Researcher: The target is an acetyltransferase from the Terrabacteria group: MMKKVNAETIPRSISNLLSLATSHHKVEQEYEKYVTSSNRTLYSFDIAGEVVGCIGIEQISLIACEIKHIAVFANRRGHGIGSKMIHSISDKYSLISAETDHDAVAFYRNYGFTITSLGEKYPGVERFLCEYKKPIIIT

The starting design is a 68-residue minibinder: MKTKILKFKGIDFKFVEISDNSVMLYVYRPDEKKFKELMEFEASFDKVVKKFKNDPEFFKEIYKIAFR

The predicted pose of the binder on its target:
């Protein structure tokens, strides 16, 4: 179950999850951006009351967002939790983007994102733009 | 197949009918001097063009996506 995280003090499980998706020393400042920015939302994914993953997004428009952080605890990976989190986001946003590295790009490709190399944005580190674009329905 | 260009904030947006219920939107990129594919709509050509003409706030949201 997806649930908004907006506590003033970062929950320990959320701190641990964010540390998997960003530098350890940046966890608190990245969390603060979700608490203070109206266009950024952090969700936890809970199974039977236990937090097992998180996904953080930045809203670009009413129909587009960027995934800023996504993480699943190591002992819970391989069971489709990341895909379920993205699926929940895709119910609201027709255009989803992410920037990632070679370790995670296969996850996005397998979900159905189009992958574009951004080259070595940092020395020795190739980055990829991942885009998921559903046709936009006009009623 | 129908096509139409609408201008928003000095930028050309080109609508191309793919089928009776599918439209591709291209945006002109001044730095590349060409149209680039932006997004697809699931609706008739006339409905899509009418939406953009009649809803400037919607057009503005699409502009933000194109030039984020």
């Amino acid at each position: 179950m997806m649930k908004k995280v907006n506590a003033e003090t970062i929950p320990r499980s959320i701190s641990n999850l964010l540390s998997l998706a960003t530098s350890h020393h940046k966890v608190e400042q990245e969390y603060e951006k979700y608490v203070t920015s109206s266009n950024r939302t952090l969700y936890s994914f809970d199974i039977a009351g236990e937090v097992v993953g998180c996904i953080g997004i930045e809203q670009i428009s009413l129909i587009a967002c960027e995934i800023k952080h996504i993480a699943v605890f190591a002992n819970r990976r391989g069971h489709g939790i990341g895909s379920k989190m993205i699926h929940s986001i895709s119910d609201k946003y027709s255009l989803i983007s992410a920037e990632t590295d070679h370790d995670a790009v296969a996850f996005y490709r397998n979900y159905g994102f189009t992958i574009t190399s951004l080259g070595e944005k940092y020395p020795g580190v190739e980055r990829f733009l991942c885009e998921y674009k559903k046709p936009i329905i006009i009623t | 197949m129908k096509t139409k260009i609408l201008k928003f904030k000095g930028i050309d947006f080109k609508f191309v009918e793919i089928s009776d219920n599918s439209v591709m939107l291209y945006v002109y990129r001044p730095d590349e001097k060409k149209f680039k594919e932006l997004m697809e709509f699931e609706a008739s050509f006339d409905k899509v063009v009418k939406k953009f003409k009649n809803d400037p706030e919607f057009f503005k949201e699409i502009y933000k996506i194109a030039f984020r």

Where do they meet?

Modeller: The binder's fourth strand, around residues 38 to 42, pairs with the target's tail, Lys133 to Thr139. Its first helix covers the tail's tip, and its second lies against target Ser61, Ile63, Ala64 and Leu95. All structures and outcomes here are computed rather than measured, so real binding may differ.

Researcher: Compare each variant with the incumbent, the best design so far. Binder Ile65, in the second helix, touches target Ser61, Ile63, Ala64 and Leu95. Is the I65E variant predicted to bind more strongly?

Modeller: No, it appears to bind more weakly, with no reliable placement. A charge probably suits this largely nonpolar patch poorly.

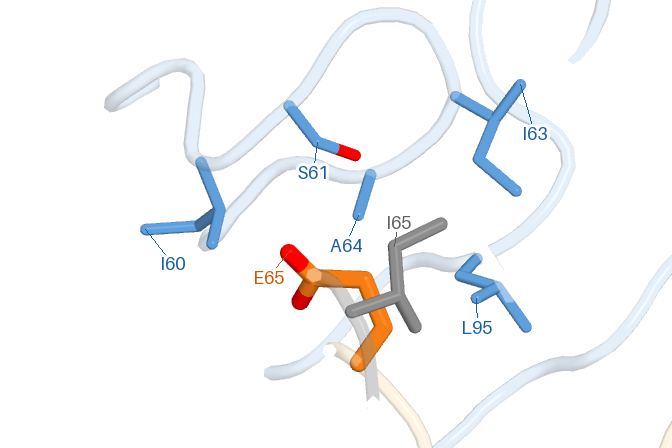
I65E near target Ile63, Ala64 and Leu95, with the old side chain gray, the new one orange and target residues blue. In every panel, a dashed line is a polar contact in that particular model; the description keeps to bonds found in a majority of the models.

Researcher: On the strand, Glu42 pairs backbones with target Ile136 and touches Ile137; the second helix's Ile62 grazes target Ile63. True or false: E42L with I62L would cost some binding.

Modeller: True, much of the predicted binding is lost. No dependable arrangement emerges, and neither replacement can be blamed alone.

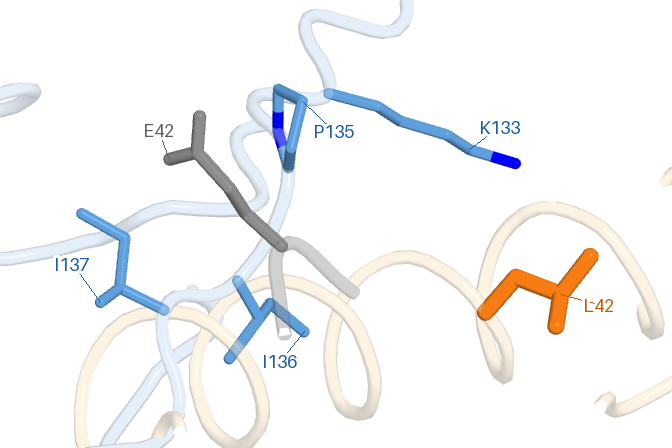
E42L overlaid on the incumbent's pose, near target Pro135, Ile136 and Ile137.

Researcher: Binder Glu40 rests on target Pro135 and, like Glu42, bonds to the backbone of target Ile136. Could E40L with E42M cost the binder some grip?

Modeller: Yes, the modelled grip loosens sharply, leaving the placement uncertain. Removing both negative charges may matter, but the contacts do not establish why.

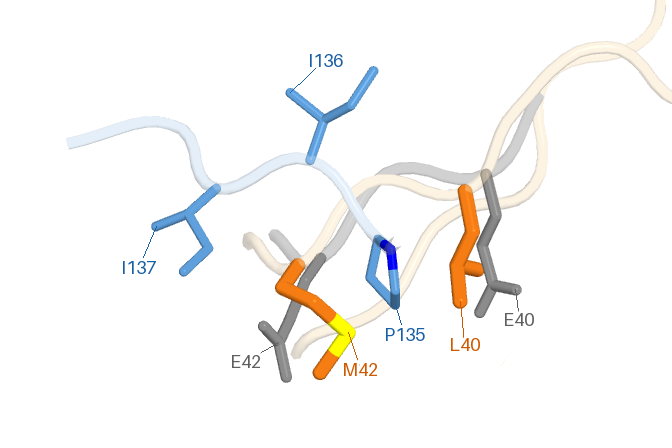
E40L and E42M beside target Pro135, Ile136 and Ile137.

Researcher: Glu61, in the second helix, touches target Ser61. Is E61R predicted to bind more strongly?

Modeller: No, it appears to bind far more weakly, without a convincing docking position. Arginine's greater length or opposite charge may fit badly here.

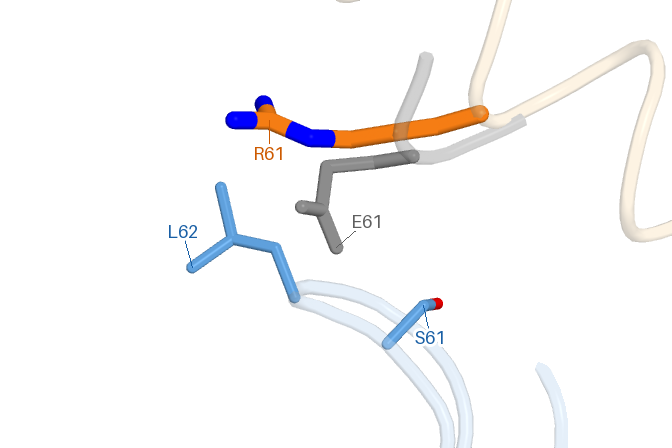
E61R beside target Ser61 and Leu62.

Researcher: Back to binder Ile65, against target Ser61, Ile63, Ala64 and Leu95. True or false: I65V would cost some binding.

Modeller: False; it gains predicted binding and becomes the incumbent. Val65 touches only target Ile63, but binder Met39 now reaches target Ile63 and Leu95, and Glu42 adds a backbone hydrogen bond with target Ile138. The smaller side chain may let the strand settle closer.

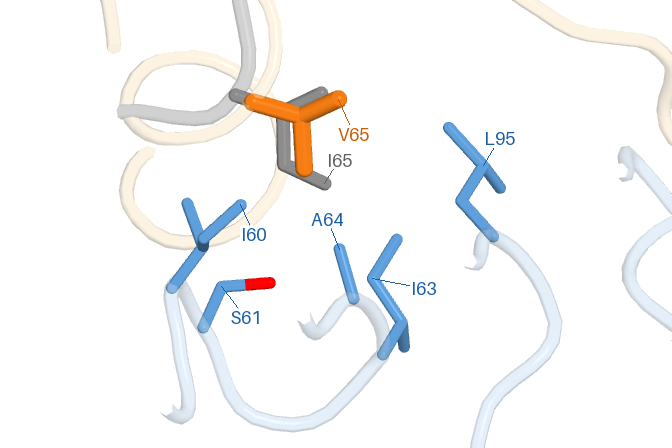
I65V near target Ile63, Ala64 and Leu95.

Researcher: Ser19, in the binder's second strand, has no lasting target contact, while Glu42 now pairs with target Ile136 and Ile138. Could S19T with E42L loosen the grip?

Modeller: Yes, the predicted grip loosens greatly. The complex is too uncertain to interpret, and the two effects cannot be separated.

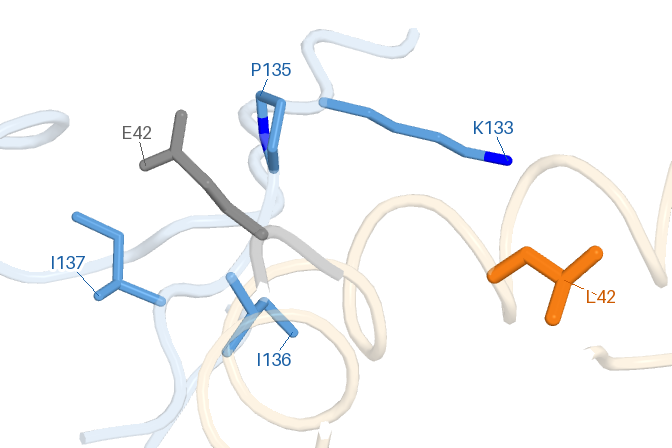
E42L superimposed on the incumbent's pose, beside target Pro135, Ile136 and Ile137.

Researcher: Met39 lies against target Ile63, Leu95 and Ile136. Binder Ile11, in the second strand, and Lys53, in the first helix, make no consistent contact. Is the I11T, M39V, K53E variant predicted to bind more strongly?

Modeller: Yes, it appears to, and all three replacements carry forward. Val39 keeps only target Ile136, and Val65 leaves target Ile63, but Glu61 gains a backbone hydrogen bond to target Ser61. Valine's preference for strands may help, though no replacement earns the credit alone.

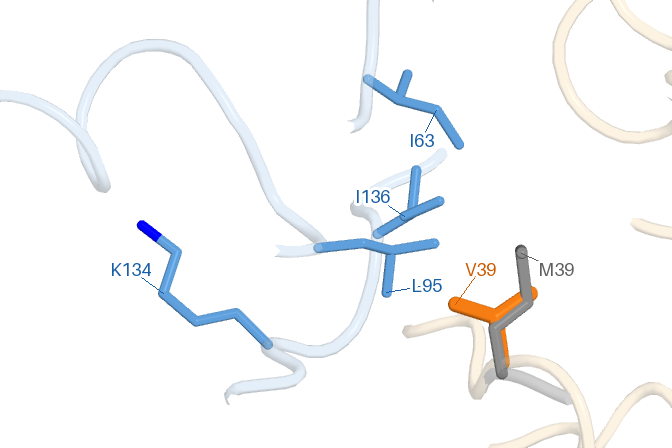
M39V near target Ile63, Leu95 and Ile136.

Researcher: Glu40 rests on target Pro135. In the first helix, Lys47 and Lys51 touch target Ile138, and Lys47 also bonds to target Thr139. True or false: E40Y, K47F and K51P together would cost binding.

Modeller: True, the expected loss is large, and no clear binding position remains. Proline may disrupt the helix, and phenylalanine cannot make lysine's side-chain hydrogen bond.

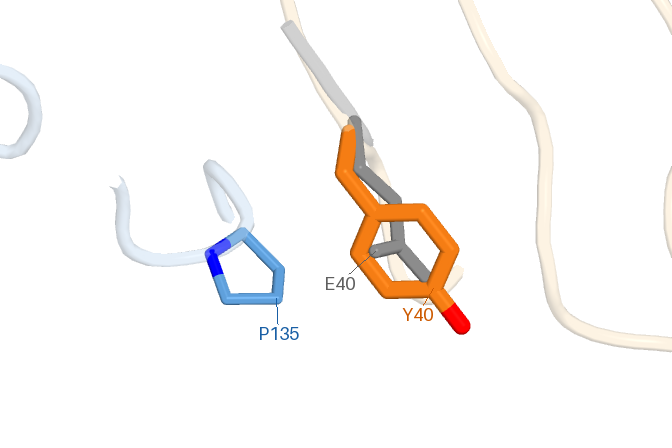
E40Y overlaid on the incumbent's pose, beside target Pro135.

Researcher: The strand's Phe41 nestles against target Ile136 and Ile138. Could F41E cost some grip?

Modeller: Yes, the computed grip loosens drastically, with no trustworthy placement. The likely cause is trading an aromatic ring for a charge beside two oily side chains.

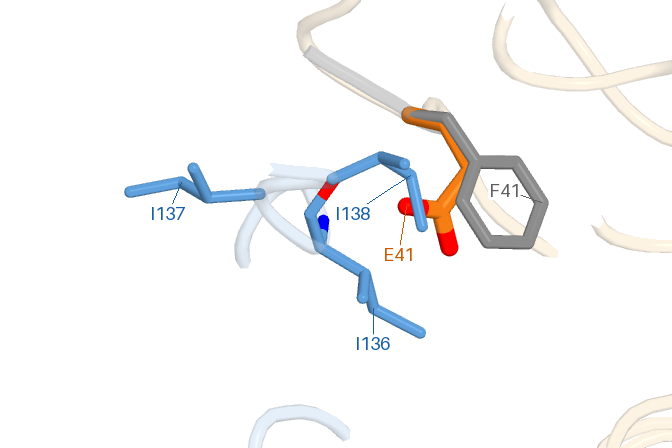
F41E laid onto the incumbent's pose, near target Ile136, Ile137 and Ile138.

Researcher: Val39 touches target Ile136, and Glu42 runs alongside target Ile136 to Ile138. Is V39M with E42L predicted to bind more strongly?

Modeller: No, it appears to bind far more weakly. Its position on the target is unresolved, so contacts offer no explanation.

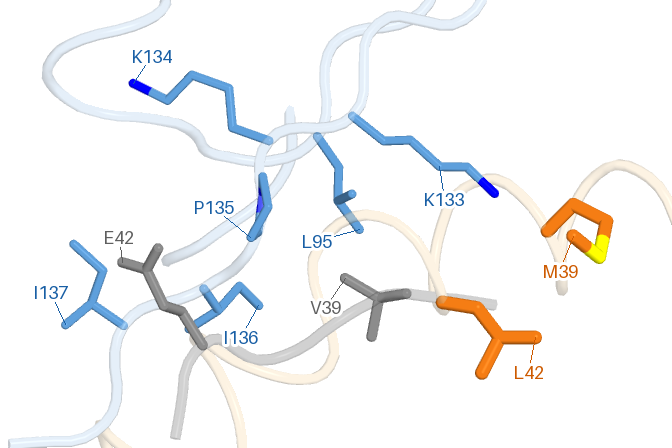
V39M and E42L overlaid on the incumbent's pose, near target Leu95, Ile136 and Ile137.

Researcher: Leu38 makes a backbone hydrogen bond to target Lys133, and Glu40 contacts target Pro135 and Ile136. True or false: L38E with E40W would cost binding.

Modeller: True, predicted binding falls steeply, although both new residues keep those contacts. Glu42 shifts from target Ile137 to Pro135 and loses its bond to target Ile138, which binder Ala43 also leaves. Glu61 picks up target Ile63, but the strand's far end seems to lose its hold.

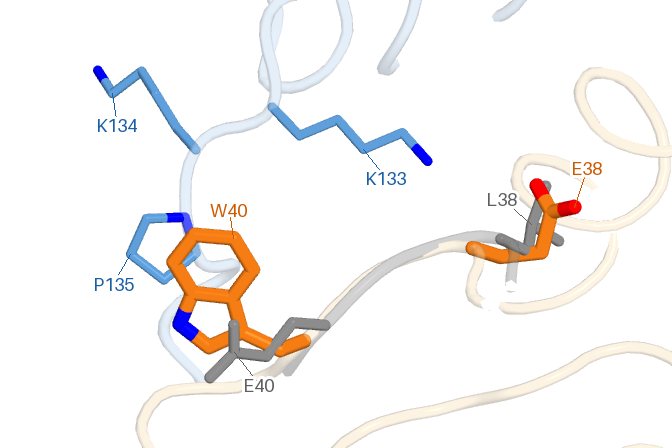
L38E and E40W beside target Lys133, Lys134 and Pro135.

Researcher: Ala43, in the loop after the strand, touches target Ile138, and Lys47 holds target Ile138 and Thr139. Could A43F with K47M weaken the grip?

Modeller: Yes, the modelled grip is far weaker, with no credible arrangement. Phenylalanine may crowd the tail, while methionine lacks lysine's hydrogen-bonding group; either could matter.

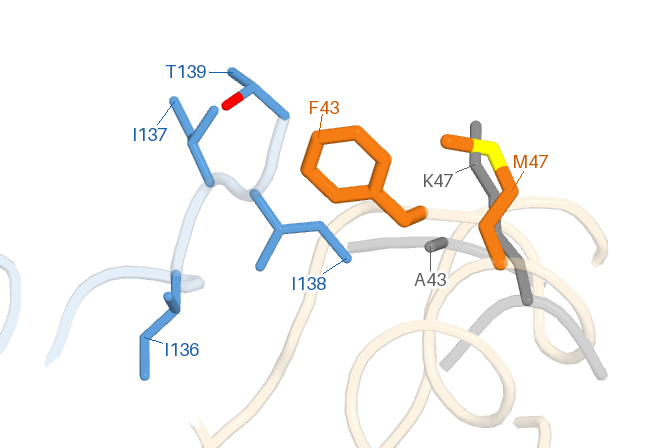
A43F and K47M near target Ile138 and Thr139.

Researcher: On the strand, Glu37 skims target Lys133, to which Leu38 bonds. Is E37I with L38M predicted to bind more strongly?

Modeller: No, it appears to bind more weakly. The backbone bond passes to Ile37, and Met38 only brushes target Leu95 and Lys133. Glu61 replaces Ile62 against target Ile63, while binder Glu42 and Phe58 lose target Ile138, suggesting a shift that loosens the tail's tip.

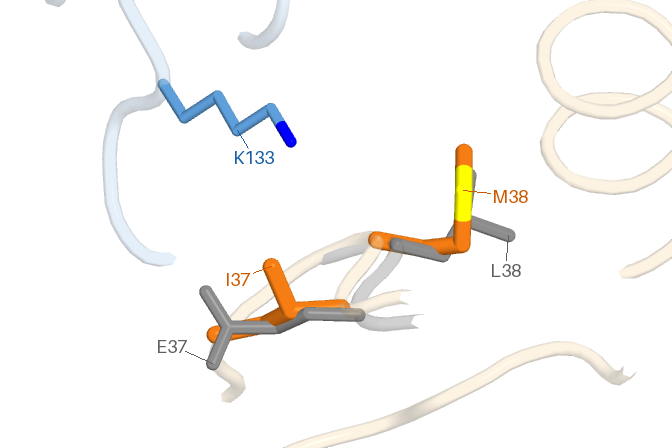
E37I and L38M beside target Lys133.

Researcher: Ala43 sits against target Ile138, and Val65 now against target Leu95. True or false: A43W with V65L would cost binding.

Modeller: True, a great deal is predicted to be lost, and the docking becomes unreliable. Both replacements add bulk, so crowding at either site is plausible.

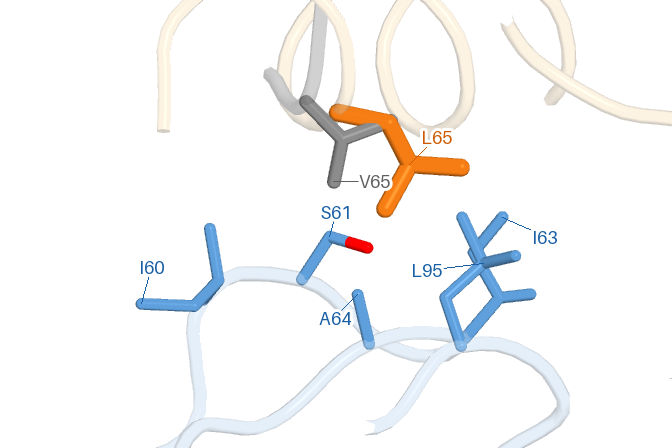
V65L superimposed on the incumbent's pose, near target Ile63, Ala64 and Leu95.

Researcher: Val39 touches target Ile136 and Val65 target Leu95, while neighbouring binder Ala66 has no regular partner. Could V39M, V65I and A66V together cost some grip?

Modeller: No, the predicted grip stays about as before, and the incumbent remains. Met39 keeps target Ile136, Ile65 reaches target Ile63, Ala64 and Leu95, and Val66 stays unengaged. Binder Arg68 trades its bond to target Ser97 for a salt bridge with target Glu131. Extra contacts need not mean improvement.

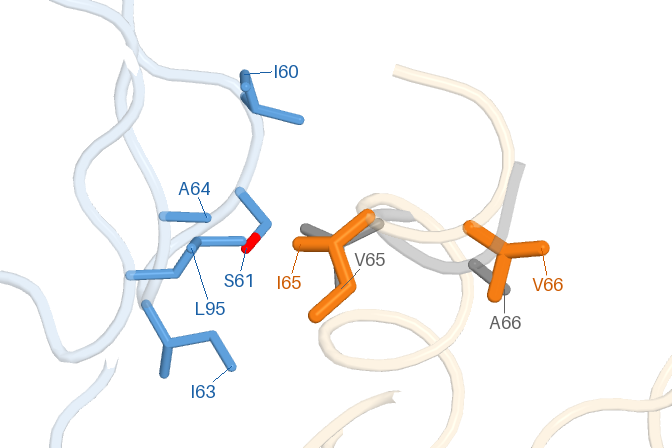
V65I and A66V with target Ile63, Ala64 and Leu95.

Researcher: Again starting from Val65 on target Leu95, is V65M predicted to bind more strongly?

Modeller: No, it appears to bind far more weakly. Met65 touches target Ile63 and Leu95, but along the same helix Phe58 loses target Ile138, Glu61 its backbone bond to target Ser61, and Ile62 target Ile63. The longer side chain may push the helix out of place.

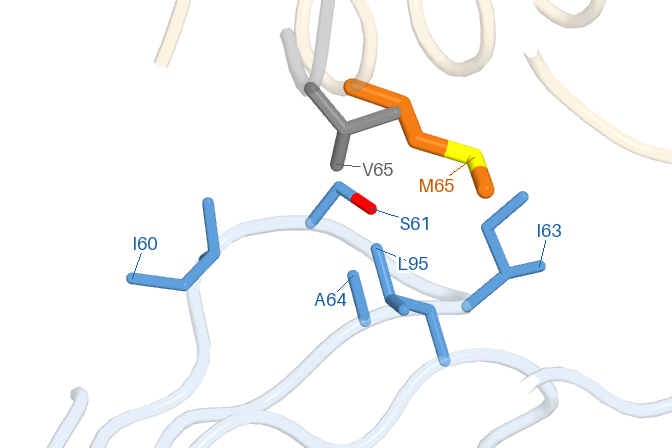
V65M near target Ser61, Ile63 and Leu95.

Researcher: At the binder's end, Phe67 has no stable contact, while Arg68 touches target Ile60 and bonds to target Ser97. True or false: F67M with R68H would cost binding.

Modeller: False; it gains predicted binding, and both replacements join the incumbent. His68 keeps target Ile60 and hydrogen-bonds to target Glu66, while Met67 stays unengaged. Val65 adds target Ile63 and Ala64, though binder Ile62 eases off target Ile63. The compact histidine may seat the helix better, but Met67 could contribute indirectly.

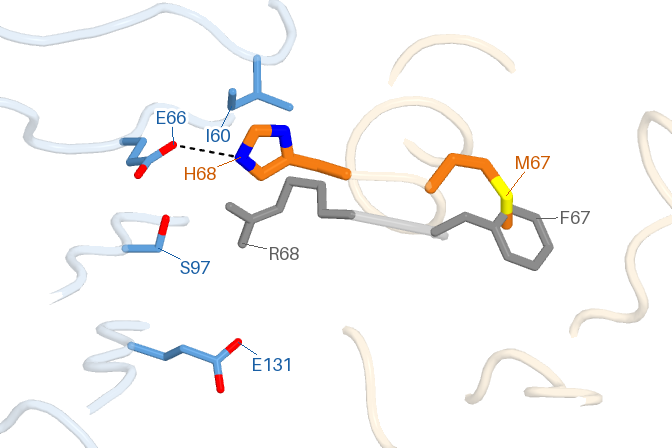
F67M and R68H with target Ile60, Glu66, Ser97 and Glu131.

Researcher: Binder Ile62 now only grazes target Ile63 and Ile136. Could I62E cost some grip?

Modeller: Yes, the expected grip loosens severely, with no dependable placement. Even with so little direct contact, a charge may be costly in these nonpolar surroundings or disturb the binder's own packing.

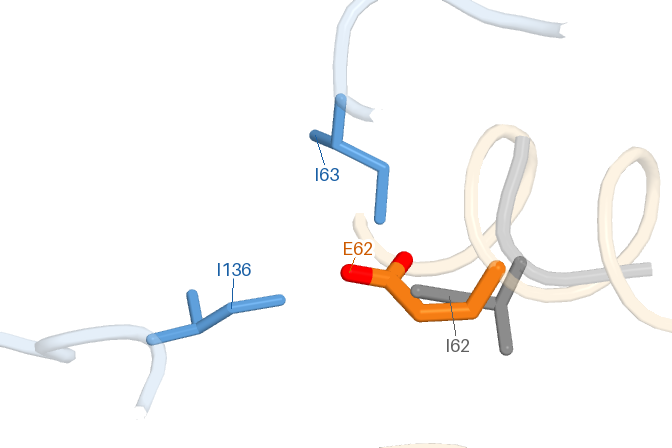
I62E near target Ile63 and Ile136.

Researcher: Glu42 still pairs with target Ile136 and Ile138 and touches Ile137. Is E42L alone predicted to bind more strongly?

Modeller: No, it appears comparable, so the incumbent stays. Leu42 keeps the pairing and lies against target Pro135 and Ile137, presumably because backbone bonds do not require glutamate. The earlier losses involving E42L may reflect the accompanying replacements or the different incumbents.

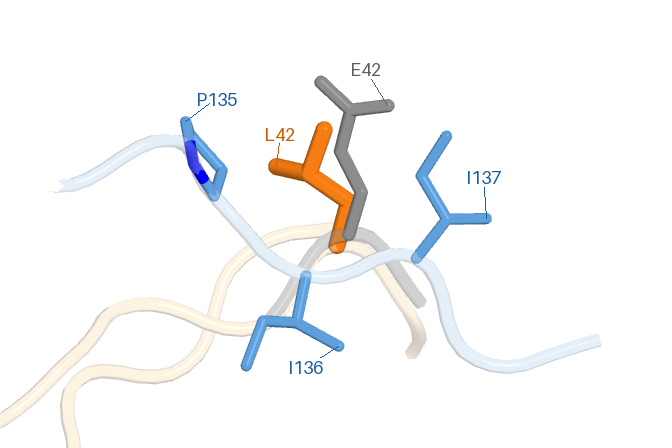
E42L beside target Pro135, Ile136 and Ile137.

Researcher: Which design is best overall?

Modeller: The one carrying I11T, M39V, K53E, I65V, F67M and R68H. It is predicted to bind far better than the start, with a confidently modelled interface: MKTKILKFKGTDFKFVEISDNSVMLYVYRPDEKKFKELVEFEASFDKVVKKFENDPEFFKEIYKVAMH

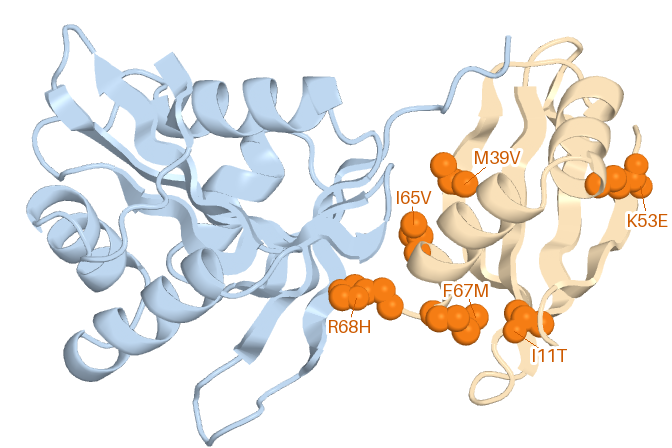
The final complex, with the target pale blue, the binder pale orange and side chains differing from the start as orange spheres.

Researcher: What does this target want from a binder?

Modeller: The predictions favor a strand at binder positions 38 to 42 that hydrogen-bonds along the target's tail, from Lys133 through to Ile138. Nonpolar Val39, aromatic Phe41 and small Ala43 cover target Ile136 and Ile138, helped by binder Phe58, Lys51 and Lys47, the last also bonding to target Thr139.

On the second helix, they favor Glu61 beside target Ser61 and Leu62, and a compact, beta-branched nonpolar residue at 65 against target Ile63, Ala64 and Leu95. Valine leads there, with isoleucine comparable in one combination. Binder His68, introduced with Met67, suits target Ile60 and Glu66.

They disfavor glutamate at binder positions 41, 62 and 65, arginine at 61 and methionine at 65. Bulky residues at 40 or 43 and replacements of Lys47 or Lys51 also look risky, although that evidence comes only from combined changes.